A minibinder against a putative mannitol dehydrogenase

The binder covers a stretch of beta strands and the neighbouring loops on a putative mannitol dehydrogenase from Gammaproteobacteria. The strands present aromatic and methionine side chains alongside arginines, while the loops mix acidic, basic and hydrophobic residues. The binder is a helical miniprotein of 63 residues. All structures and shifts in binding described here are computed from predicted interfaces, not measured.

Target sequence: MLYGNIEQLTLLPYVNNLIKKLIIEAVKIAEDQPAGRYRLSFPESFLMISEGETHSSLNRKAELHKKYIDVQILLSGYEEIGYSNKIDTRIKELEHLPDDIMFPECVANEQFVTLNPGDFALFYPNQIHRPLCTRGKPTPVKKAIVKIPATAFSEFSSPC

Starting binder: SPQAFSEKEDARFMARQARQFGQRFPGQPDDYEELMRLLREYKKSKGSEEAKRPFIEKISQFQ

Modelled complex:
Amino acid sequence: MLYGNIEQLTLLPYVNNLIKKLIIEAVKIAEDQPAGRYRLSFPESFLMISEGETHSSLNRKAELHKKYIDVQILLSGYEEIGYSNKIDTRIKELEHLPDDIMFPECVANEQFVTLNPGDFALFYPNQIHRPLCTRGKPTPVKKAIVKIPATAFSEFSSPC
Amino acid sequence: SPQAFSEKEDARFMARQARQFGQRFPGQPDDYEELMRLLREYKKSKGSEEAKRPFIEKISQFQ
Repeated sequence: MLYGNIEQLTLLPYVNNLIKKLIIEAVKIAEDQPAGRYRLSFPESFLMISEGETHSSLNRKAELHKKYIDVQILLSGYEEIGYSNKIDTRIKELEHLPDDIMFPECVANEQFVTLNPGDFALFYPNQIHRPLCTRGKPTPVKKAIVKIPATAFSEFSSPC
Repeated sequence: SPQAFSEKEDARFMARQARQFGQRFPGQPDDYEELMRLLREYKKSKGSEEAKRPFIEKISQFQ
């Protein structure tokens, strides 16, 4: 998991420039487009503009993906996202997931990151995350969700 | 918009989102059926933005 802010991308010199470019592109689209799905300039990457609501983590499911790096940018509201730095080796060894999603019932060593508007969290392939959480009252949120194919990066494109 | 997807591409993506919802919330068959109904209305409309909006609004509550 990486955590940052869209106004402070220069503080992230070790983050791949393609990721930073697509974050900037996604934010620009989200300034004048309604909720929906949009193309990004890199092949197979896309943006989802989403308007939803946060709930207690007890009522939110944890999830993971294999095909995409998942960049979740909060545009308005307040959000807590659960995540784990423990990757289940049985899950990592699966070649694919139906519809590129899985909902694990248990999350080992779950931690939470807090997002204010402009903050983002990046989740890797096979990394468990639990979006749309709050410890407070349910709150409306607007999000830009950037999906970047893992095959864009040599470290994720190897078989096995 | 130049960033928009075609009707065919969006219909395939919406079907995938509905299937992901069914996996995520197997105890909510009424919400799943409503998503499938809204997808059928979108296809019947030949991809109108007006017909897409209800599906997007419903699925966004579960993103």

At the start, the binder's N-terminal loop lays Gln3 and Phe5 along the target strand running from Arg37 to Arg39. In the binder's first helix, Glu9 and Asp10 pair with target Arg39 and Arg37, and Phe13 rests on target Arg37, Phe46 and Met48. Farther along, that helix meets the target loops around Asp99 and Lys61. This design is the first running best.

Trial 1 changes binder Arg24 to Val, and the modelled interaction gets much weaker. The arginine, in the first helix, lies against target Lys61 and Phe103, forms a salt bridge with Glu63, and hydrogen bonds to Lys61 through its backbone. The variant cannot be placed reliably. Valine is short, uncharged and less suited to a helix, and these drawbacks probably outweigh any relief from removing a positive charge near target Arg60.

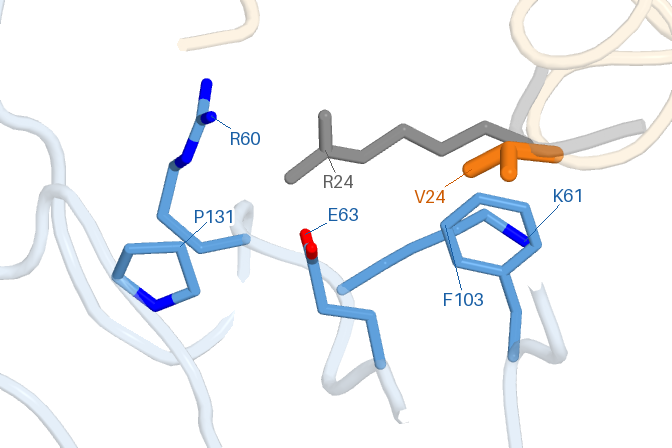
Binder Arg24 to Val, overlaid on the earlier pose, with the old side chain gray, the new one orange, and target residues including Arg60, Lys61, Glu63 and Phe103 blue. The close-ups each come from a single predicted structure, whose polar contacts are dashed; the text follows the consensus of the predictions, so the two can differ.

In trial 2, binder Gln20 to Arg leaves predicted binding about the same. The glutamine hydrogen bonds to the backbone of target Asp99 and leans on Ile101. Arginine keeps both contacts, reaches the backbone of Asp100 and packs against Asp99. These additions bring no clear benefit, perhaps because ordering a long, flexible side chain has its own cost. Gln20 stays.

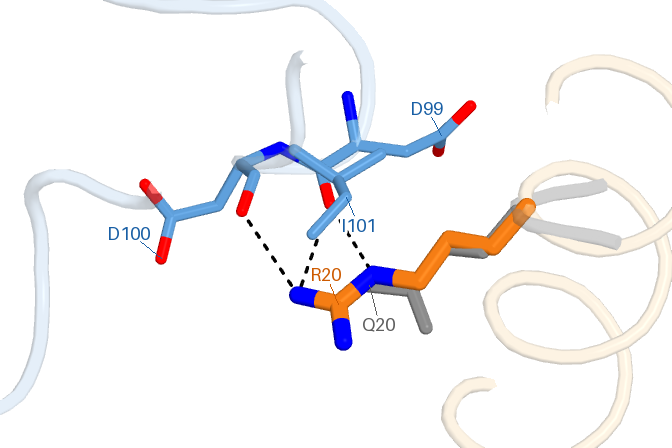
Binder Gln20 to Arg beside target Asp99, Asp100 and Ile101.

Trial 3, binder Phe5 to Leu, is predicted to diminish binding. The phenylalanine spreads over target Arg37, Tyr38 and Arg39, whereas the leucine variant has no dependable docking position. Since leucine is also hydrophobic, this patch seems to need the breadth of a flat ring. The change is dropped.

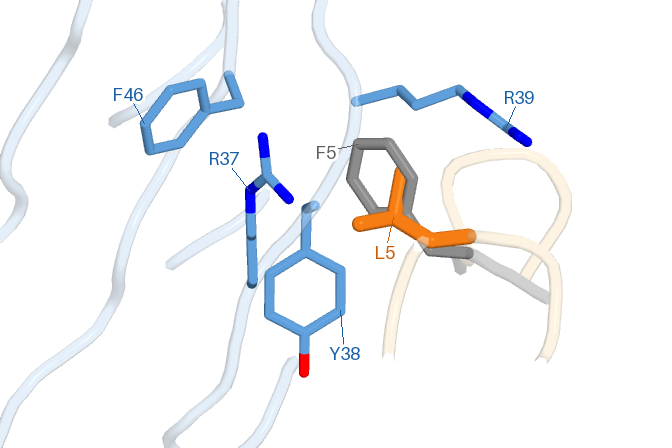
Binder Phe5 to Leu with target Arg37, Tyr38, Arg39 and Phe46.

Trial 4 combines binder Arg16 to Lys with Arg19 to Ile, and the result is expected to be a much weaker binder. Both arginines sit in the first helix and touch target Asp99, with Arg19 supplying a salt bridge. Isoleucine cannot pair with a carboxylate, which is a plausible cause, but the variant's placement is uncertain and the two changes cannot be separated. Neither is kept.

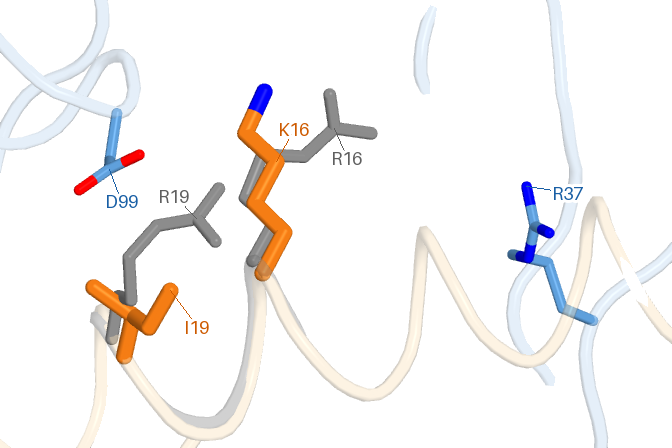
Binder Arg16 to Lys and Arg19 to Ile near target Arg37 and Asp99.

With binder Phe5 to Ala and Ile56 to Lys, trial 5 is far less likely to bind, by the model. Alanine removes the ring that covers the target strand, and lysine puts a charge where the binder's third helix grazes target Ala35 and Gly36. No convincing complex emerges, and either change could contribute, so the starting design remains the running best.

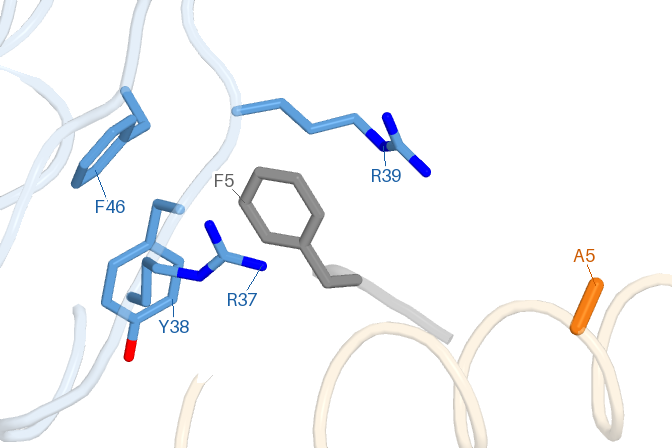
Binder Phe5 to Ala, overlaid on the earlier pose, with target Arg37, Tyr38, Arg39 and Phe46.

Trial 6 changes binder Arg24 to Tyr, and the modelled interaction gets weaker. Tyrosine cannot reproduce the salt bridge to target Glu63. The loss is smaller than with valine, possibly because a large ring can still offer some packing against target Lys61 and Phe103, though the pose is too uncertain to confirm this. Arg24 is retained.

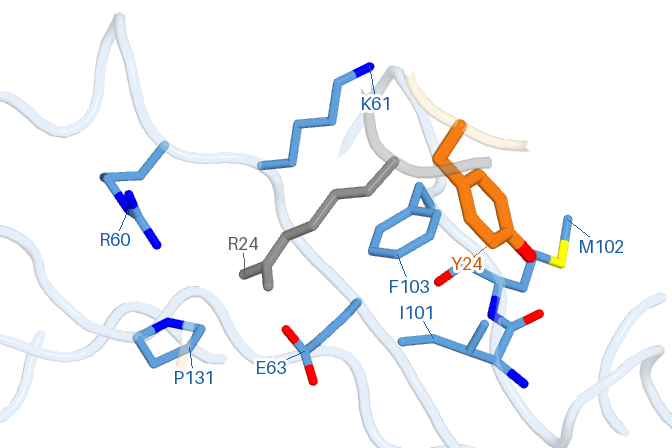
Binder Arg24 to Tyr, overlaid on the earlier pose, among target residues including Arg60, Lys61, Glu63 and Phe103.

In trial 7, binder Ser1 to Ala together with Phe5 to Val is predicted to diminish binding sharply. Ser1 has no lasting contact with the target, so suspicion falls on replacing the ring over target Arg37 to Arg39 with a small branched side chain. That remains an inference, since the changes come together and the variant has no settled pose. Both are discarded.

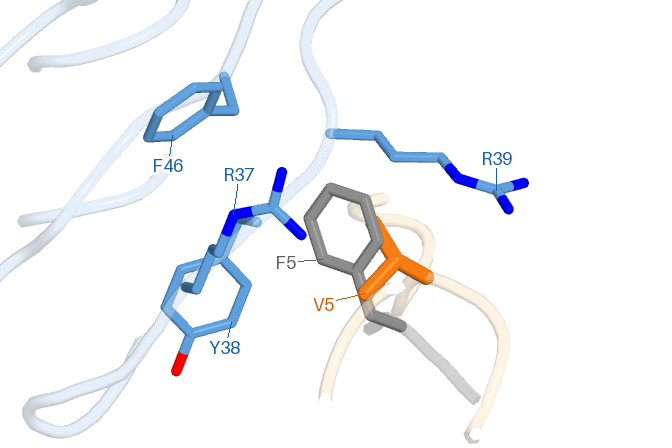
Binder Phe5 to Val beside target Arg37, Tyr38, Arg39 and Phe46.

Trial 8 changes binder Gln3 to Tyr, and the modelled interaction gets much stronger. Like the glutamine, tyrosine lies against target Tyr38 and makes a main-chain hydrogen bond with the backbone of Arg39, but it also reaches Ile29 and Gln33. The larger ring probably anchors the N-terminal loop by burying more surface.

Distant contacts shift too. Binder Gln23 gains a hydrogen bond to the backbone of target Pro98, binder Ile56 settles on target Met48, and the backbone of binder Gln61 bonds to target Arg60, whose charge no longer crowds binder Arg24. The Tyr3 design becomes the running best.

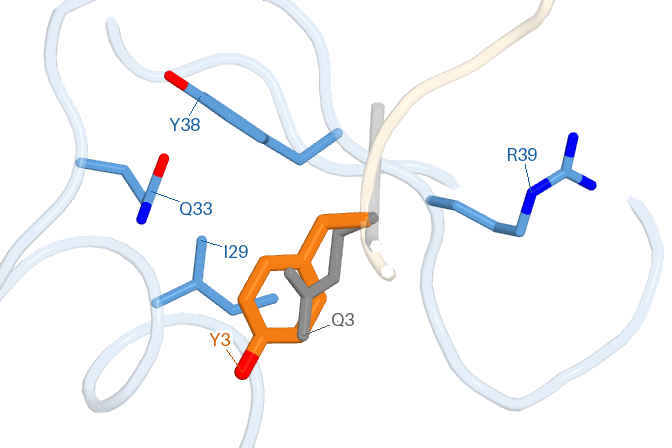
Binder Gln3 to Tyr with target Ile29, Gln33, Tyr38 and Arg39.

Trial 9, binder Gln23 to Arg, is expected to give a weaker binder. The glutamine hydrogen bonds to target Asp99 and the Pro98 backbone while resting on Phe103. Arginine keeps the Pro98 bond and forms a salt bridge with Asp99, but leaves Phe103. Elsewhere, binder Tyr3 loses target Gln33, binder Gln63 loses its backbone bond to target Lys143, and binder Arg24 is again near target Arg60. The new salt bridge apparently does not repay these losses, and Gln23 stays.

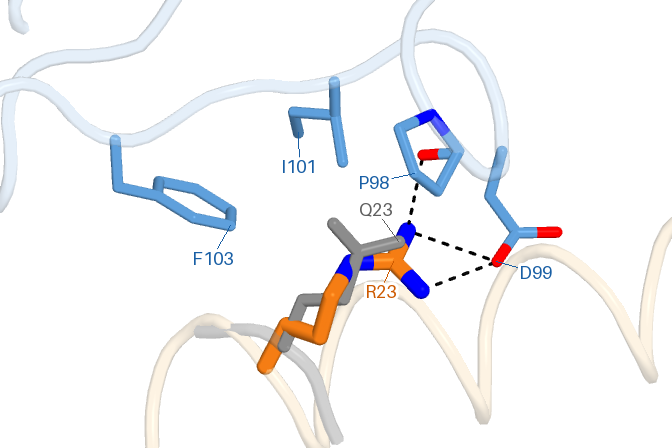
Binder Gln23 to Arg beside target Pro98, Asp99, Ile101 and Phe103.

Binder Phe5 to Asp and Gln61 to Met make trial 10 far less likely to bind, by the model. In the running best, Phe5 touches target Phe46 as well as Arg37 to Arg39. Aspartate might seem a match for those arginines, but it gives up the ring's packing surface. Gln61, in the third helix, contacts target Arg60 through its backbone, and without a trustworthy pose the methionine's share is unclear. Neither change is carried forward.

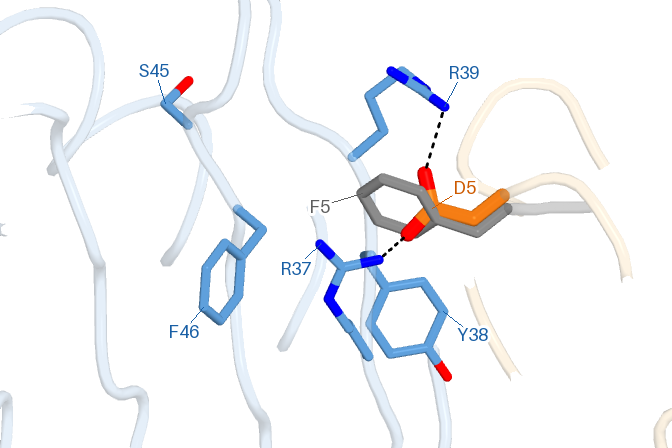
Binder Phe5 to Asp with target Arg37, Tyr38, Arg39, Ser45 and Phe46.

In trial 11, binder Arg24 to Asn greatly weakens the modelled interaction. Asparagine is polar but neutral, and probably too short to lie along target Lys61 and Phe103 and reach Glu63. The variant finds no well-defined position and is set aside. Taken with valine and tyrosine, it suggests that this site favors both length and positive charge.

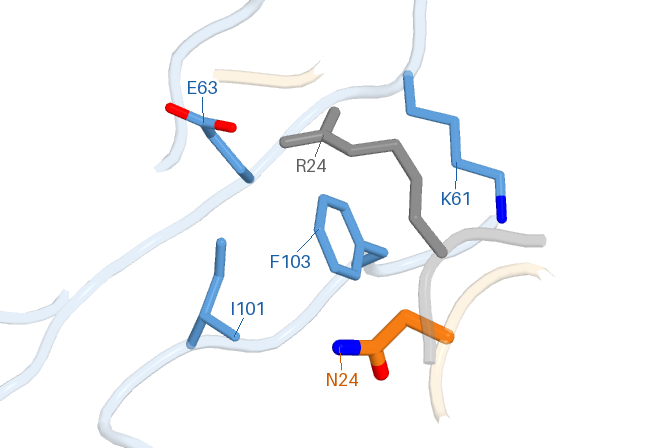
Binder Arg24 to Asn near target Lys61, Glu63, Ile101 and Phe103.

Trial 12 pairs binder Phe5 to Lys with Gln23 to Gly, and predicted binding falls steeply. Lysine replaces the ring with a positive charge beside target Arg37 and Arg39. Glycine removes the side chain that meets target Pro98, Asp99 and Phe103, and may loosen the helix. Either could explain why the binder no longer docks convincingly, and the running best is unchanged.

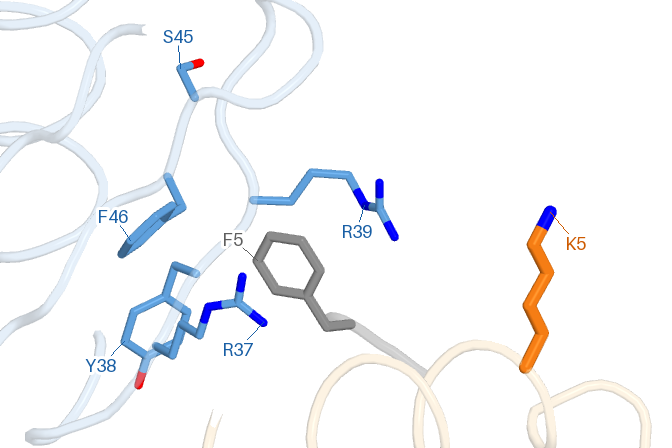
Binder Phe5 to Lys, overlaid on the earlier pose, with target Arg37, Tyr38, Arg39, Ser45 and Phe46.

Trial 13 changes binder Glu9 to Asp and Gln61 to Glu, and a much weaker binder is expected. Aspartate keeps the charge but is one carbon shorter, and it loses the salt bridge to target Arg39, only brushing Arg37. Glu61 holds no stable contact, perhaps because it is repelled by target Glu51 and Glu53, and binder Ile56 comes off target Met48. Both changes may matter, and both are dropped.

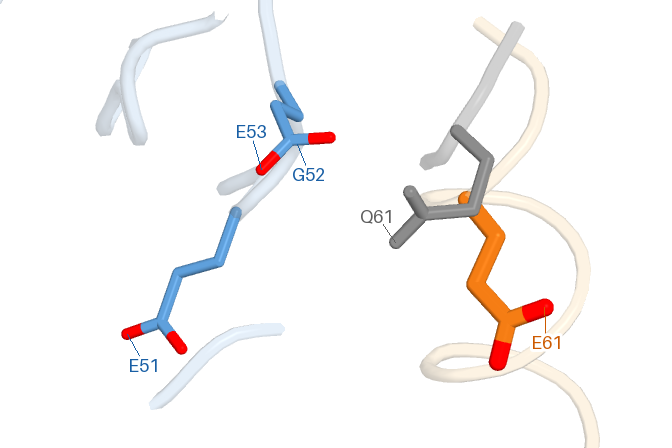
Binder Gln61 to Glu near target Glu51, Gly52 and Glu53.

In trial 14, binder Arg16 to Gln with Gln63 to Ile is predicted to boost binding. Gln16 rests on target Asp99 just as the arginine does. At the binder's C terminus, Ile63 keeps the backbone hydrogen bond to target Lys143 and adds hydrophobic packing against Ile145. That contact is an attractive explanation, although neither change is tested alone. Both join Tyr3 in the new running best.

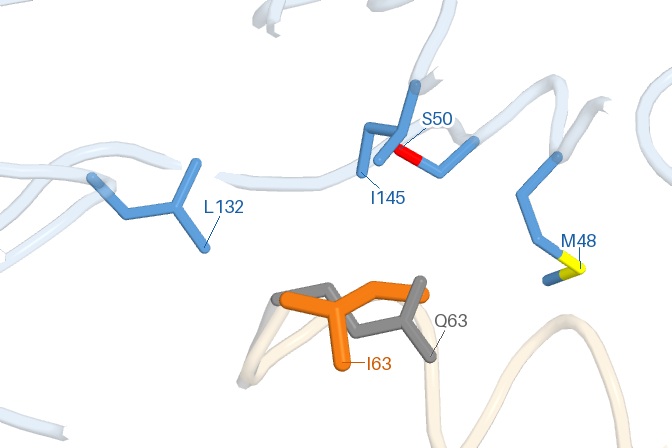
Binder Gln63 to Ile with target Met48, Ser50, Leu132 and Ile145.

Trial 15 brings binder Ile59 to Leu and Gln61 to Lys, and the design is less likely to bind, by the model. Position 59, in the third helix, only skims target Met48 with either side chain. Gln61 now hydrogen bonds to the backbone of target Glu51 and, through its own backbone, to Arg60, whereas lysine merely grazes Glu51. The backbone of binder Phe62 picks up target Arg60, but binder Ile63 loses target Lys143 and Ile145, and binder Phe25 leaves target Lys61. The pair is not kept.

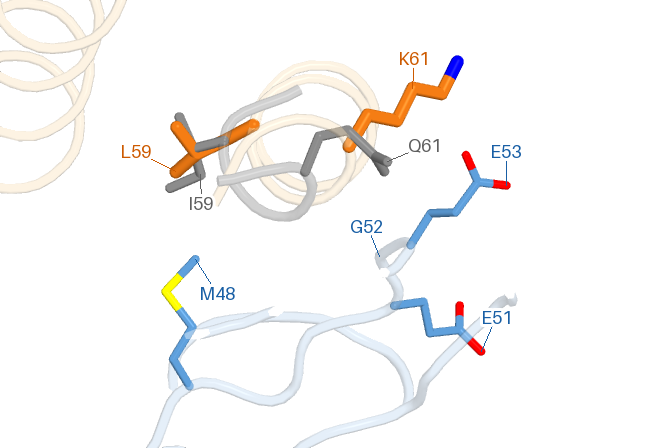
Binder Gln61 to Lys and Ile59 to Leu with target Met48, Glu51, Gly52 and Glu53.

Trial 16 changes binder Gln61 to Lys alone, and the modelled interaction gets weaker. The glutamine's hydrogen bonds give way to glancing contacts with target Gly52, Glu53, Arg60 and Leu132. Binder Phe62 again takes up target Arg60, while binder Phe25 and Ile63 lose target Lys61 and Lys143 respectively. Lysine is thus enough to lower predicted binding without Leu59, which suggests that a well-placed amide matters more here than a charge opposite to the nearby glutamates. Gln61 stays.

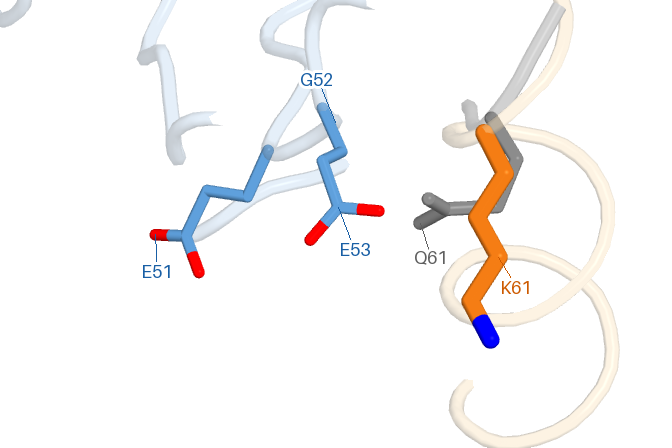
Binder Gln61 to Lys beside target Glu51, Gly52 and Glu53.

The best design overall comes from trial 14. It carries Gln3 to Tyr, Arg16 to Gln and Gln63 to Ile, has a confidently predicted interface, and is expected to be a much stronger binder than the start.

Final binder: SPYAFSEKEDARFMAQQARQFGQRFPGQPDDYEELMRLLREYKKSKGSEEAKRPFIEKISQFI

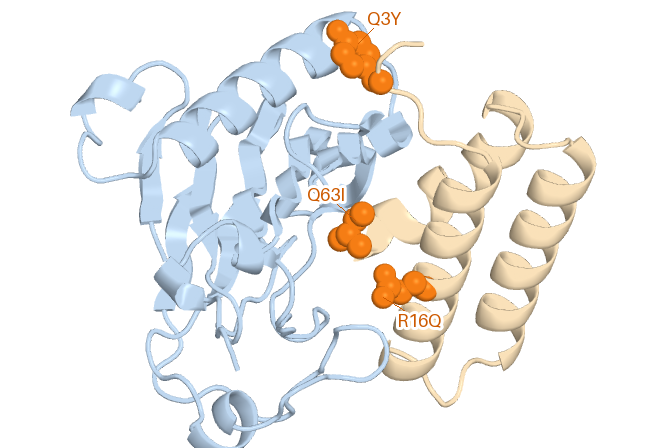
The whole final complex, with the target pale blue, the binder pale orange, and the side chains that differ from the start as orange spheres.

Against this target, the predictions favor aromatic rings along the Arg37 to Arg39 strand. Tyrosine at binder position 3 gives the largest gain, and every variant lacking Phe5 fares worse, though only leucine is tested alone. Binder Phe13, never varied, extends this packing to target Met48, while binder Glu9 and Asp10 pair with the strand's arginines. At the target loops, the favored arrangement has binder Arg19 on target Asp99, the long, positive binder Arg24 reaching target Glu63, and glutamine at binder position 23, while position 20 accepts glutamine or arginine. Near the binder's C terminus, the predictions prefer a neutral glutamine at 61 and, less certainly, a hydrophobic residue at 63 against target Ile145. They argue against shrinking or charging position 5, replacing Arg24, or trading the glutamines at 23 and 61 for charged residues simply because an opposite charge lies nearby.